# Recognition of the exposed strands of a CheX-like domain

A phenylalanine stands on an exposed strand of the CheX-like chemotaxis phosphatase domain-containing protein from Bacillota, with a threonine-rich loop on one side and more aromatic residues on the other. This site was the target of a 64-residue minibinder. All structures and effects on binding described here came from computation, and none was measured.

Target sequence: MNIGEIKGIEFGNQFAKVIKDIMNSTSNLNLTVQNASEENEKEYPSFITGIMVLQGTRDVVLTLTFSKMAAAEIVKSLLGIKYDKMVDVEVYDTVMEITNMIAGRLKTAIIATGEHYQLTTPFVFVGANHFIGAKTRPIGIVKKFKDSHFEMLAGVFFL

Starting binder: MNKNVLGGQTVNIDEIPLDGSAILTLEDGTKFEVKVVKDDDKELVLKIIDVDDPSKYFYITVPK

Folding the sequences together gives this model.
């Protein structure tokens, strides 16, 4: 294991800690983490991805990907809205807010050392069974976070 | 080529023109072009491009 791989592992651990801490504080989830293979990304029943671009010398893309049921659970946890009462804008706004919280924590903790980064505002991609950055842009980390009844993916891609 | 304006800081796959592109303007004024770069039997691939620096982009893949 070389120095670049050691720093990549440390970054991955910090990234995972940020996700676990935010999901615990916002949604009372106690998630465990594992690396996600490209096959894991393709097989995840994605519905919505929250996206934040951190702009600097080398832009960073943060992604948070949820199934329909996972997104609904977060909305219920944050807003107290029942599944059959949820409307799309509540789901989209909730995912964007979680993405913004995580991006802010990630910027201060890990990726802004020695460089100037500017957060953009978050946005969402909506479309069944999608995945991001898997084919051609080379440097990224995707992790799966889960407990007994909840699962999500989170990624960081260097542009 | 048709360019649509996306609303609500949302890129919905159903709203993306297959033969053109759409512009996403974020609340902070940042702009991305969203365009279809591949559409075949196996997948649809979108490219998300920073309008102010087109060398900065990423992809979203939607398997069919």
């Amino acid at each position: 294991m070389n120095i670049g791989e050691i720093k990549g592992i440390e970054f991955g651990n910090q990234f995972a800690k940020v996700i676990k801490d935010i999901m615990n504080s916002t949604s009372n989830l106690n998630l465990t983490v594992q690396n996600a293979s490209e096959e894991n990304e393709k097989e995840y029943p994605s519905f919505i991805t929250g996206i934040m671009v951190l702009q600097g010398t080398r832009d960073v893309v943060l992604t948070l990907t949820f199934s329909k049921m996972a997104a609904a659970e977060i909305v219920k946890s944050l807003l107290g809205i029942k599944y059959d009462k949820m409307v799309d804008v509540e789901v989209y706004d909730t995912v964007m807010e979680i993405t913004n919280m995580i991006a802010g924590r990630l910027k201060t903790a890990i990726i802004a050392t020695g460089e100037h980064y500017q957060l953009t505002t978050p946005f969402v991609f909506v479309g069944a069974n999608h995945f991001i950055g898997a084919k051609t842009r080379p440097i990224g980390i995707v992790k799966k976070f889960k407990d007994s009844h909840f699962e999500m993916l989170a990624g960081v891609f260097f542009l | 080529m048709n360019k649509n304006v996306l609303g609500g800081q949302t890129v919905n796959i159903d709203e993306i023109p297959l033969d053109g592109s759409a512009i996403l303007t974020l609340e902070d004024g940042t702009k991305f072009e969203v365009k279809v770069v591949k559409d075949d039997d196996k997948e649809l691939v979108l490219k998300i491009i920073d309008v102010d620096d087109p060398s900065k982009y990423f992809y979203i893949t939607v398997p069919k």

The phenylalanine is the target's Phe123. Initially the binder's second strand paired with the target backbone at Val124 and Val126, and its sixth strand paired at Phe131 and Gly133. Each design was compared with the baseline, the best binder up to that point.

## The threonine loop and its neighbouring strands

The first design was Glu27→Asp/Val37→Ile. The binder's Glu27 hydrogen-bonded through its backbone to target Thr121, while Val37 had no steady contact. Predicted affinity was essentially unchanged, and the baseline stayed. Asp27 kept the bond, which plausibly did not depend on side-chain length, and Ile37 remained out of contact.

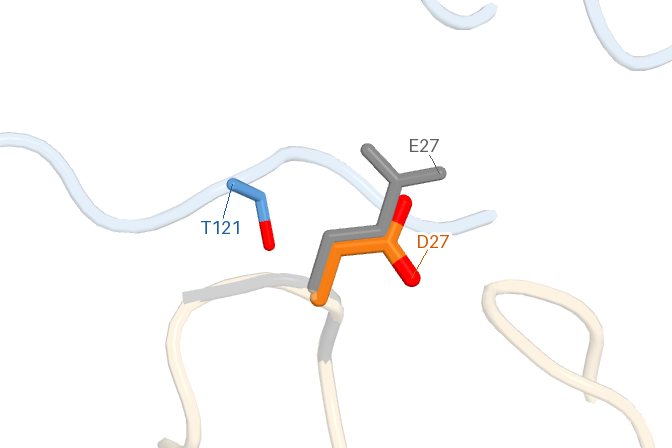
Glu27→Asp beside target Thr121, with the old side chain gray, the new one orange and target residues blue. Each close-up shows one of several predicted models, with close polar atoms joined by dashes; some don't hold up in repeat predictions, and the text doesn't count them.

In Gln9→Thr/Ile60→Asn, the original glutamine hydrogen-bonded to target Thr121 and the Pro122 backbone and lay against Phe123. The isoleucine sat among target Phe125, His130 and Ile132. The modelled interaction got weaker. Thr9 kept its strand pairing but exchanged the other contacts for target Met96, and Asn60 put an amide in a largely hydrophobic pocket. Either could have been costly.

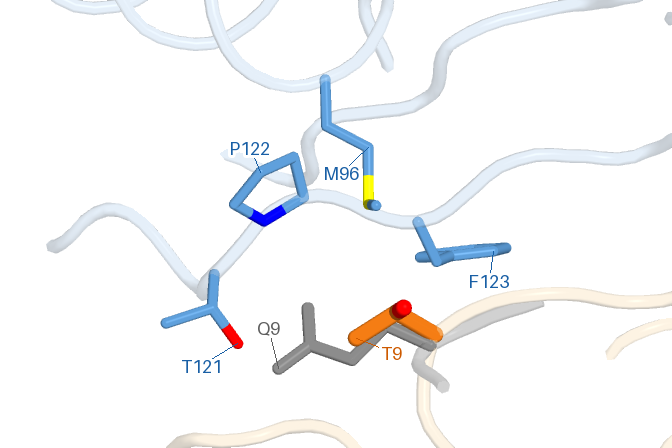
Gln9→Thr with target Met96, Thr121, Pro122 and Phe123.

Lys56→Tyr/Ile60→Phe changed the same pocket residue, along with a lysine that formed a salt bridge to target Asp59 and a hydrogen bond to the target's Gly56 backbone. The modelled interface neither improved nor deteriorated. Tyr56 bonded to the backbone of target Thr57 and met target Arg58, Asp59 and Leu159, while Phe60 also reached target Thr49 and Ile51. The pocket apparently had room for a ring, though gains and losses may have cancelled.

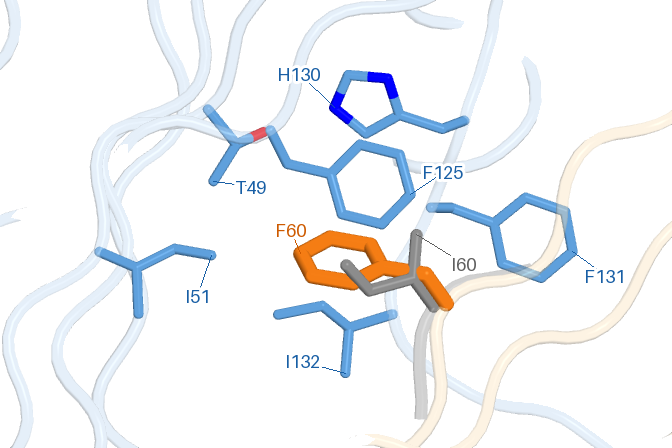
Ile60→Phe among target Thr49, Ile51, Phe125, His130, Phe131 and Ile132.

Next came Leu24→Arg/Thr30→Glu, at binder residues touching target Phe123 and Thr120, respectively. Predicted affinity decreased. Glu30 still met Thr120, but Arg24 made no lasting contact. The loss of a nonpolar partner for Phe123 was a likely cause, although the glutamate may have contributed.

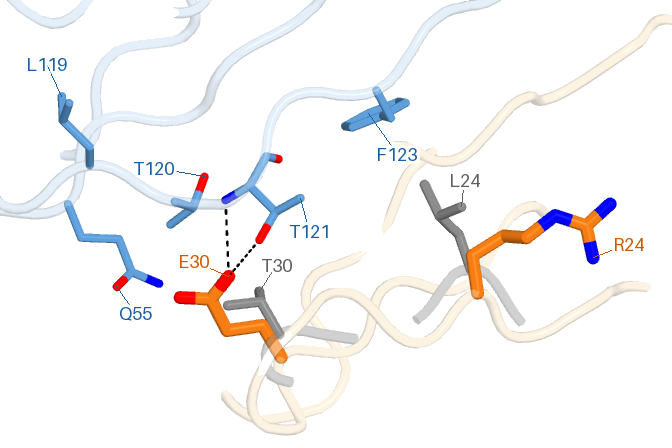
Thr30→Glu and Leu24→Arg near target Gln55, Leu119, Thr120, Thr121 and Phe123.

## The sixth strand and the surface beneath it

Phe58→Lys/Thr61→Met replaced a ring resting on target Ile51, Val61 and Ile132, and a threonine that paired with and leaned on target Phe131. Predicted affinity was far lower, and the binder could not be placed reliably. With no new contacts to read, the explanation remained an inference: a charged group would be poorly accommodated among those aliphatic side chains.

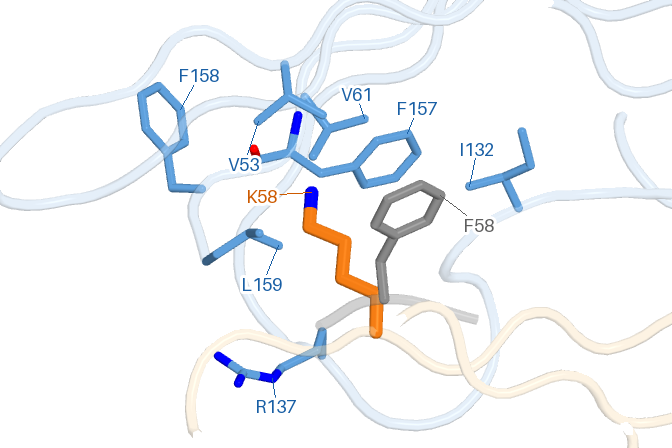
Phe58→Lys, overlaid on the baseline pose, with target Val53, Val61, Ile132, Arg137, Phe157, Phe158 and Leu159.

The binder's Leu24, against target Phe123, and Ile60, in the pocket by target Phe125, were altered together in Leu24→Trp/Ile60→Lys. The modelled interface deteriorated sharply, leaving no trustworthy arrangement of the chains. Tryptophan may have been too bulky, or lysine too costly to strip of water, and the two effects could not be separated.

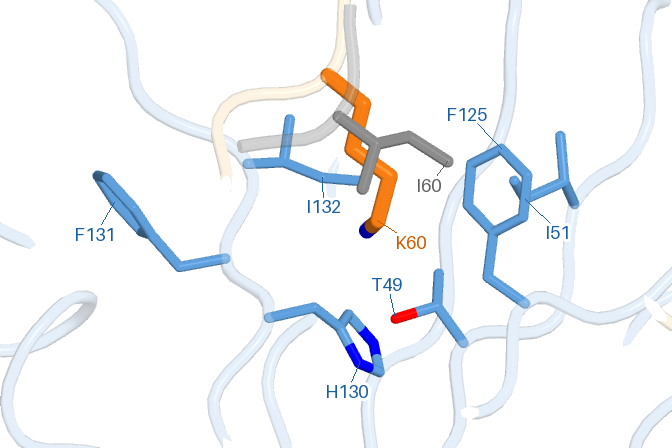
Ile60→Lys with target Thr49, Ile51, Phe125, His130, Phe131 and Ile132.

Gly7→Lys/Pro63→Gln involved a loop glycine with no regular partner and a proline lying against target Phe131. Predicted affinity increased, and this design became the baseline. Lys7 had no steady contact, but Gln63 kept the Phe131 contact, hydrogen-bonded to the backbone of target Lys42 and paired with the backbone of target Asn129. Proline lacks a backbone NH, so replacing it probably let the strand pairing extend.

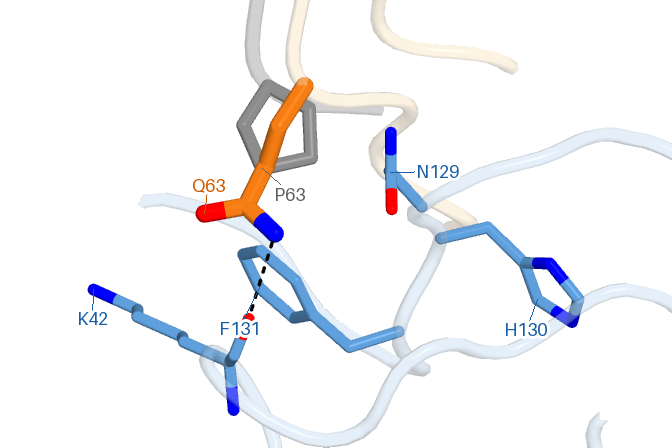
Pro63→Gln beside target Lys42, Asn129, His130 and Phe131.

In this baseline, binder Phe58 covered target Ile51 and Val61, and binder Ile60 still filled its pocket. With Phe58→Asp/Ile60→Val, the modelled interaction became much weaker and no dependable pose emerged. Valine merely shortened a hydrophobic side chain, so the carboxylate at 58 was the likelier cause. Both charged residues tried there had accompanied large losses, though neither was tested alone.

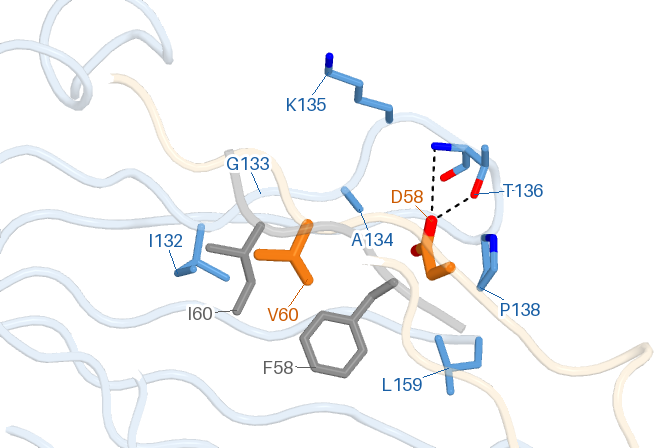
Ile60→Val and Phe58→Asp with target Ile132, Gly133, Ala134, Lys135, Thr136, Pro138 and Leu159.

## The face around Phe123

Thr10→Ile/Leu26→Phe acted on a threonine touching target Tyr92 and Val124 and a leucine touching target Phe123. A large decrease in predicted affinity followed. Phe26 met target Thr121 as well as Phe123, but the binder shifted, Ile10 lost hold of the target, and binder Gln9 gave up its bonds to Thr121 and Pro122. The larger ring may have crowded the second strand out of position.

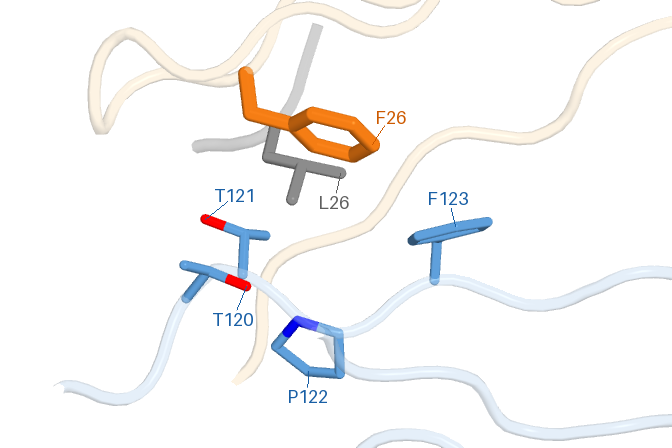
Leu26→Phe against target Thr120, Thr121, Pro122 and Phe123.

Asn12→Tyr/Leu26→Ile changed that leucine again, together with an asparagine resting on target Val126. Predicted affinity was lower. Tyr12 added a contact with target Tyr92 and Ile26 one with Thr120, yet binder Val11 and Leu46 parted from target Phe123 and Phe125, respectively. The new contacts at the margin perhaps failed to repay looser packing at the centre.

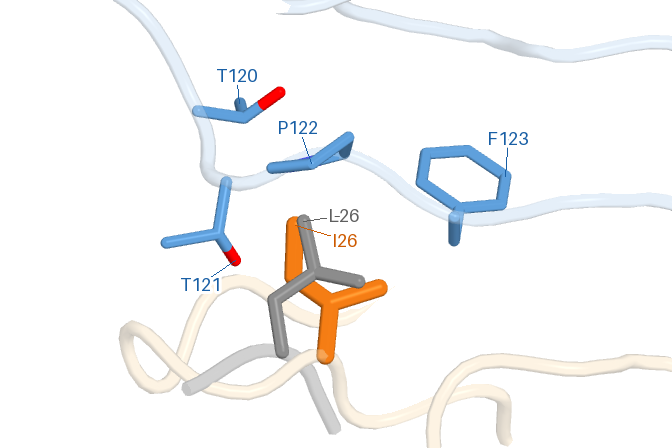
Leu26→Ile beside target Thr120, Thr121, Pro122 and Phe123.

The same residues, on target Val126 and Phe123, were replaced in Asn12→Gly/Leu26→Met. Here the modelled interface deteriorated. Gly12 only grazed Val126, and although Met26 spread across target Thr121, Pro122 and Phe123, binder Gln9 and Glu27 lost their hydrogen bonds to Thr121. Glycine may also have made the strand less stable.

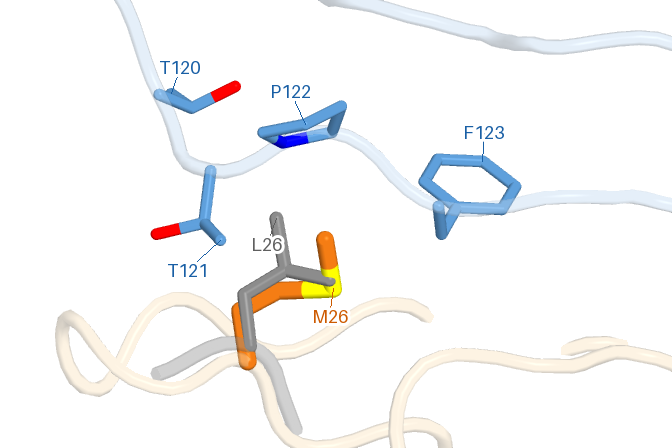
Leu26→Met with target Thr120, Thr121, Pro122 and Phe123.

Asn4→Ile/Leu24→Ile combined a first-strand asparagine that had no settled contact with the leucine beside target Phe123. The modelled interaction got stronger, and both replacements were carried forward. Each isoleucine touched Phe123, and the interface reorganized. The binder's first strand now paired with the target, Val5 with Val124 and Lys3 with Val126, while binder Gln9 left its former partners. A hydrophobic, strand-favoring residue at 4 plausibly encouraged this exchange, though Ile24 may have shared the credit.

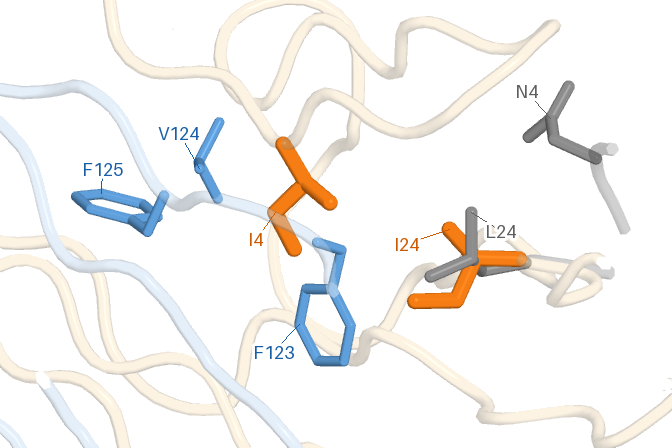
Asn4→Ile and Leu24→Ile with target Phe123, Val124 and Phe125, the old binder overlaid on the new pose.

## The two paired edges

In the new baseline, binder Asn2 touched target Phe125, and binder Tyr59 paired with the backbone of target Gly133. Asn2→Gln/Tyr59→Val left predicted affinity about the same. Both interactions survived, which suggested that position 59 served mainly through its backbone.

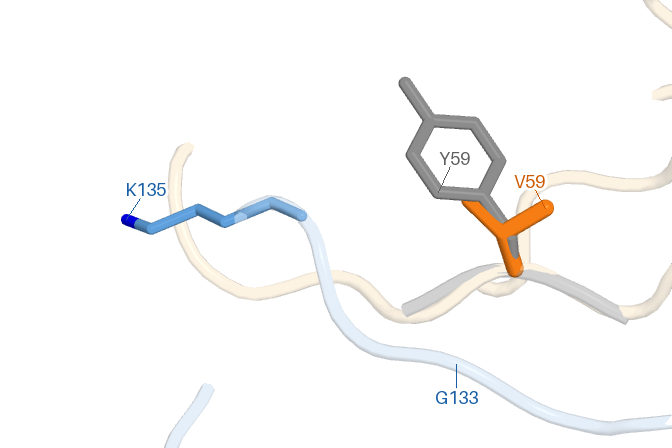
Tyr59→Val near target Gly133 and Lys135.

Lys3→Gln/Leu26→Ile replaced a lysine that hydrogen-bonded to target Tyr92 and lay against it and Val126, and a leucine now touching target Thr120 and Phe123. The modelled interaction was of similar strength. Gln3 retained only the backbone pairing with Val126, and Ile26 only the Thr120 contact, so the lost contacts seemed dispensable here. Ile26 had earlier accompanied a decrease, which may have reflected Tyr12 or the earlier strand arrangement.

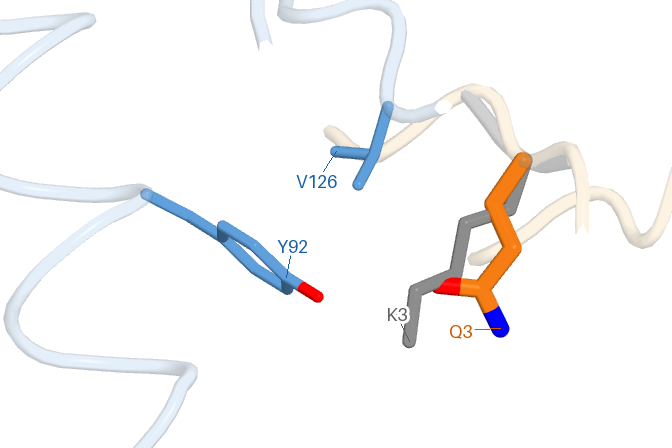
Lys3→Gln beside target Tyr92 and Val126.

Asn2→Asp/Thr61→Ser altered the binder's asparagine on target Phe125 and its threonine on target Phe131. No clear change in predicted affinity resulted. Asp2 stayed against Phe125. Ser61 lost the side-chain packing but kept the pairing with Phe131 and bonded to target Gly133, so here too the backbone appeared to matter most.

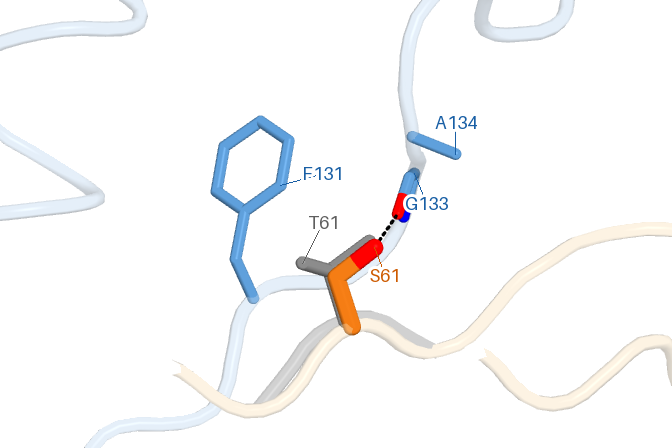
Thr61→Ser with target Phe131, Gly133 and Ala134.

Before Val5→Phe/Glu27→Met, the valine touched target Tyr92 and Val124, and the glutamate lay against target Thr121 and bonded to it through the backbone. Predicted affinity held level. Met27 preserved those contacts, while Phe5 additionally reached Val89 and Met96 on the target's helix. The contacts did not explain why the wider coverage brought no gain.

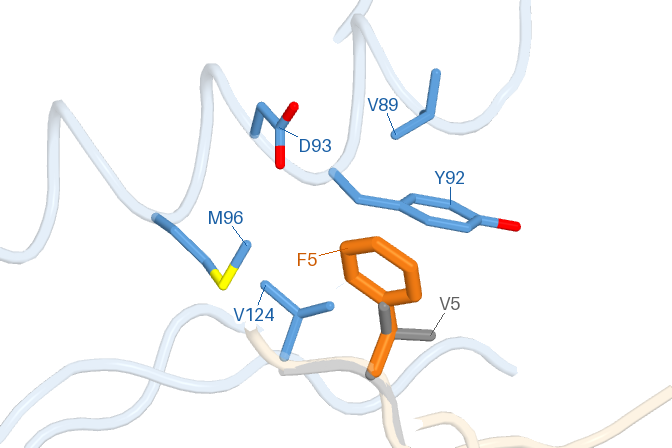
Val5→Phe among target Val89, Tyr92, Asp93, Met96 and Val124.

Lys7→Leu/Glu27→Lys removed a lysine that only brushed target Met96 and reversed the charge of the residue beside target Thr121. The modelled interface was comparable to that of the baseline. Leu7 found no steady partner, and Lys27 made the same contacts as glutamate. The tolerance of leucine suggested that the earlier gain from Gly7→Lys/Pro63→Gln had not depended on the lysine's charge.

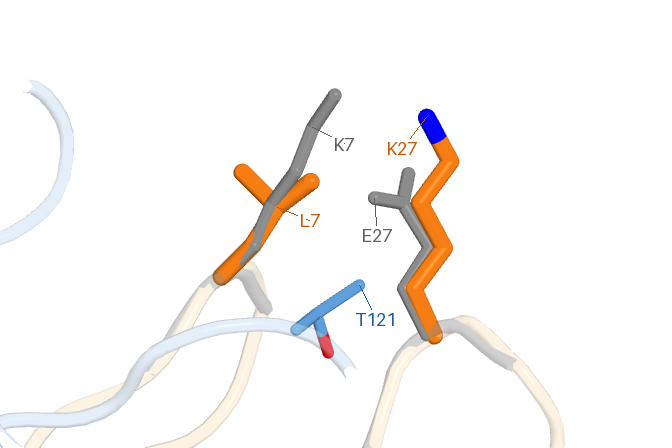
Glu27→Lys and Lys7→Leu, shown with target Thr121.

Ile4→Asn/Gln63→Pro restored two starting residues, replacing the isoleucine on target Phe123 and the glutamine that engaged target Lys42, Asn129 and Phe131. Predicted affinity decreased steeply, and the pose moved. Asn4 lost its contact and Pro63 kept only Phe131. Binder Asn2 and Lys3 left target Phe125 and Tyr92, while binder Gln9 returned to target Thr121 and Pro122. Lys7 and Ile24 were still present, so the loss pointed to Ile4, Gln63 or both as the main support of the baseline.

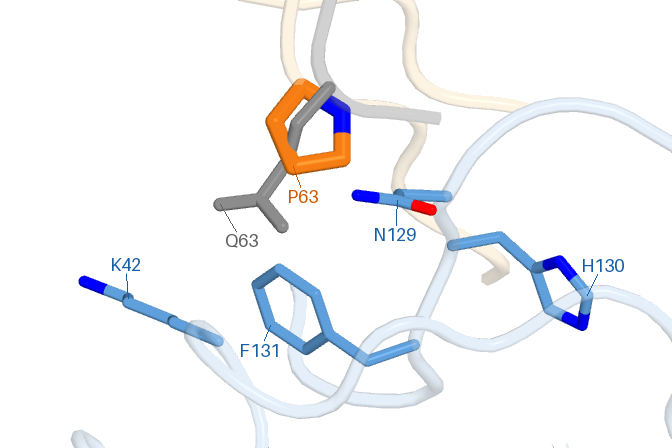
Gln63→Pro beside target Lys42, Asn129, His130 and Phe131.

## What the site asks of a binder

The best design overall carried Asn4→Ile/Gly7→Lys/Leu24→Ile/Pro63→Gln. Its predicted affinity was far higher than that of the starting binder, and its interface was modelled with confidence.

Final binder: MNKIVLKGQTVNIDEIPLDGSAIITLEDGTKFEVKVVKDDDKELVLKIIDVDDPSKYFYITVQK

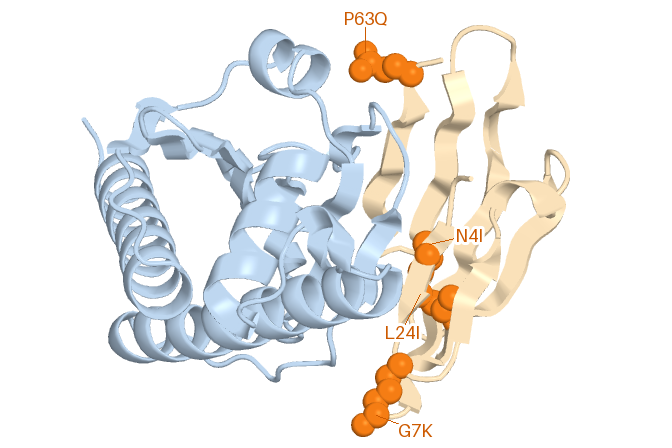
The final complex, with the target pale blue, the binder pale orange and side chains that differ from the start as orange spheres.

The predictions favored a binder that paired with two target strands and covered the hydrophobic surface between them. Binder positions 3 and 5 paired with target Val126 and Val124, while 59, 61 and 63 paired with target Gly133, Phe131 and Asn129. Glutamine was preferred to proline at 63, probably because it offered a backbone NH.

Around target Phe123, the favored side chains were medium-sized and aliphatic: the binder's Ile4, Leu6, Ile24 and Leu26. The second hydrophobic patch suited phenylalanine at binder position 58 and isoleucine or phenylalanine at 60. Binder positions 2, 3, 5, 7, 27, 56, 59 and 61 each accepted at least one alternative with little predicted change, and added contacts there did not by themselves raise predicted affinity.

The predictions argued against charge at binder positions 24, 58 and 60, polar residues at 4 and 60, and aromatic bulk at 24 and 26. Because replacements were always made in pairs, these preferences were inferences from the pattern across designs.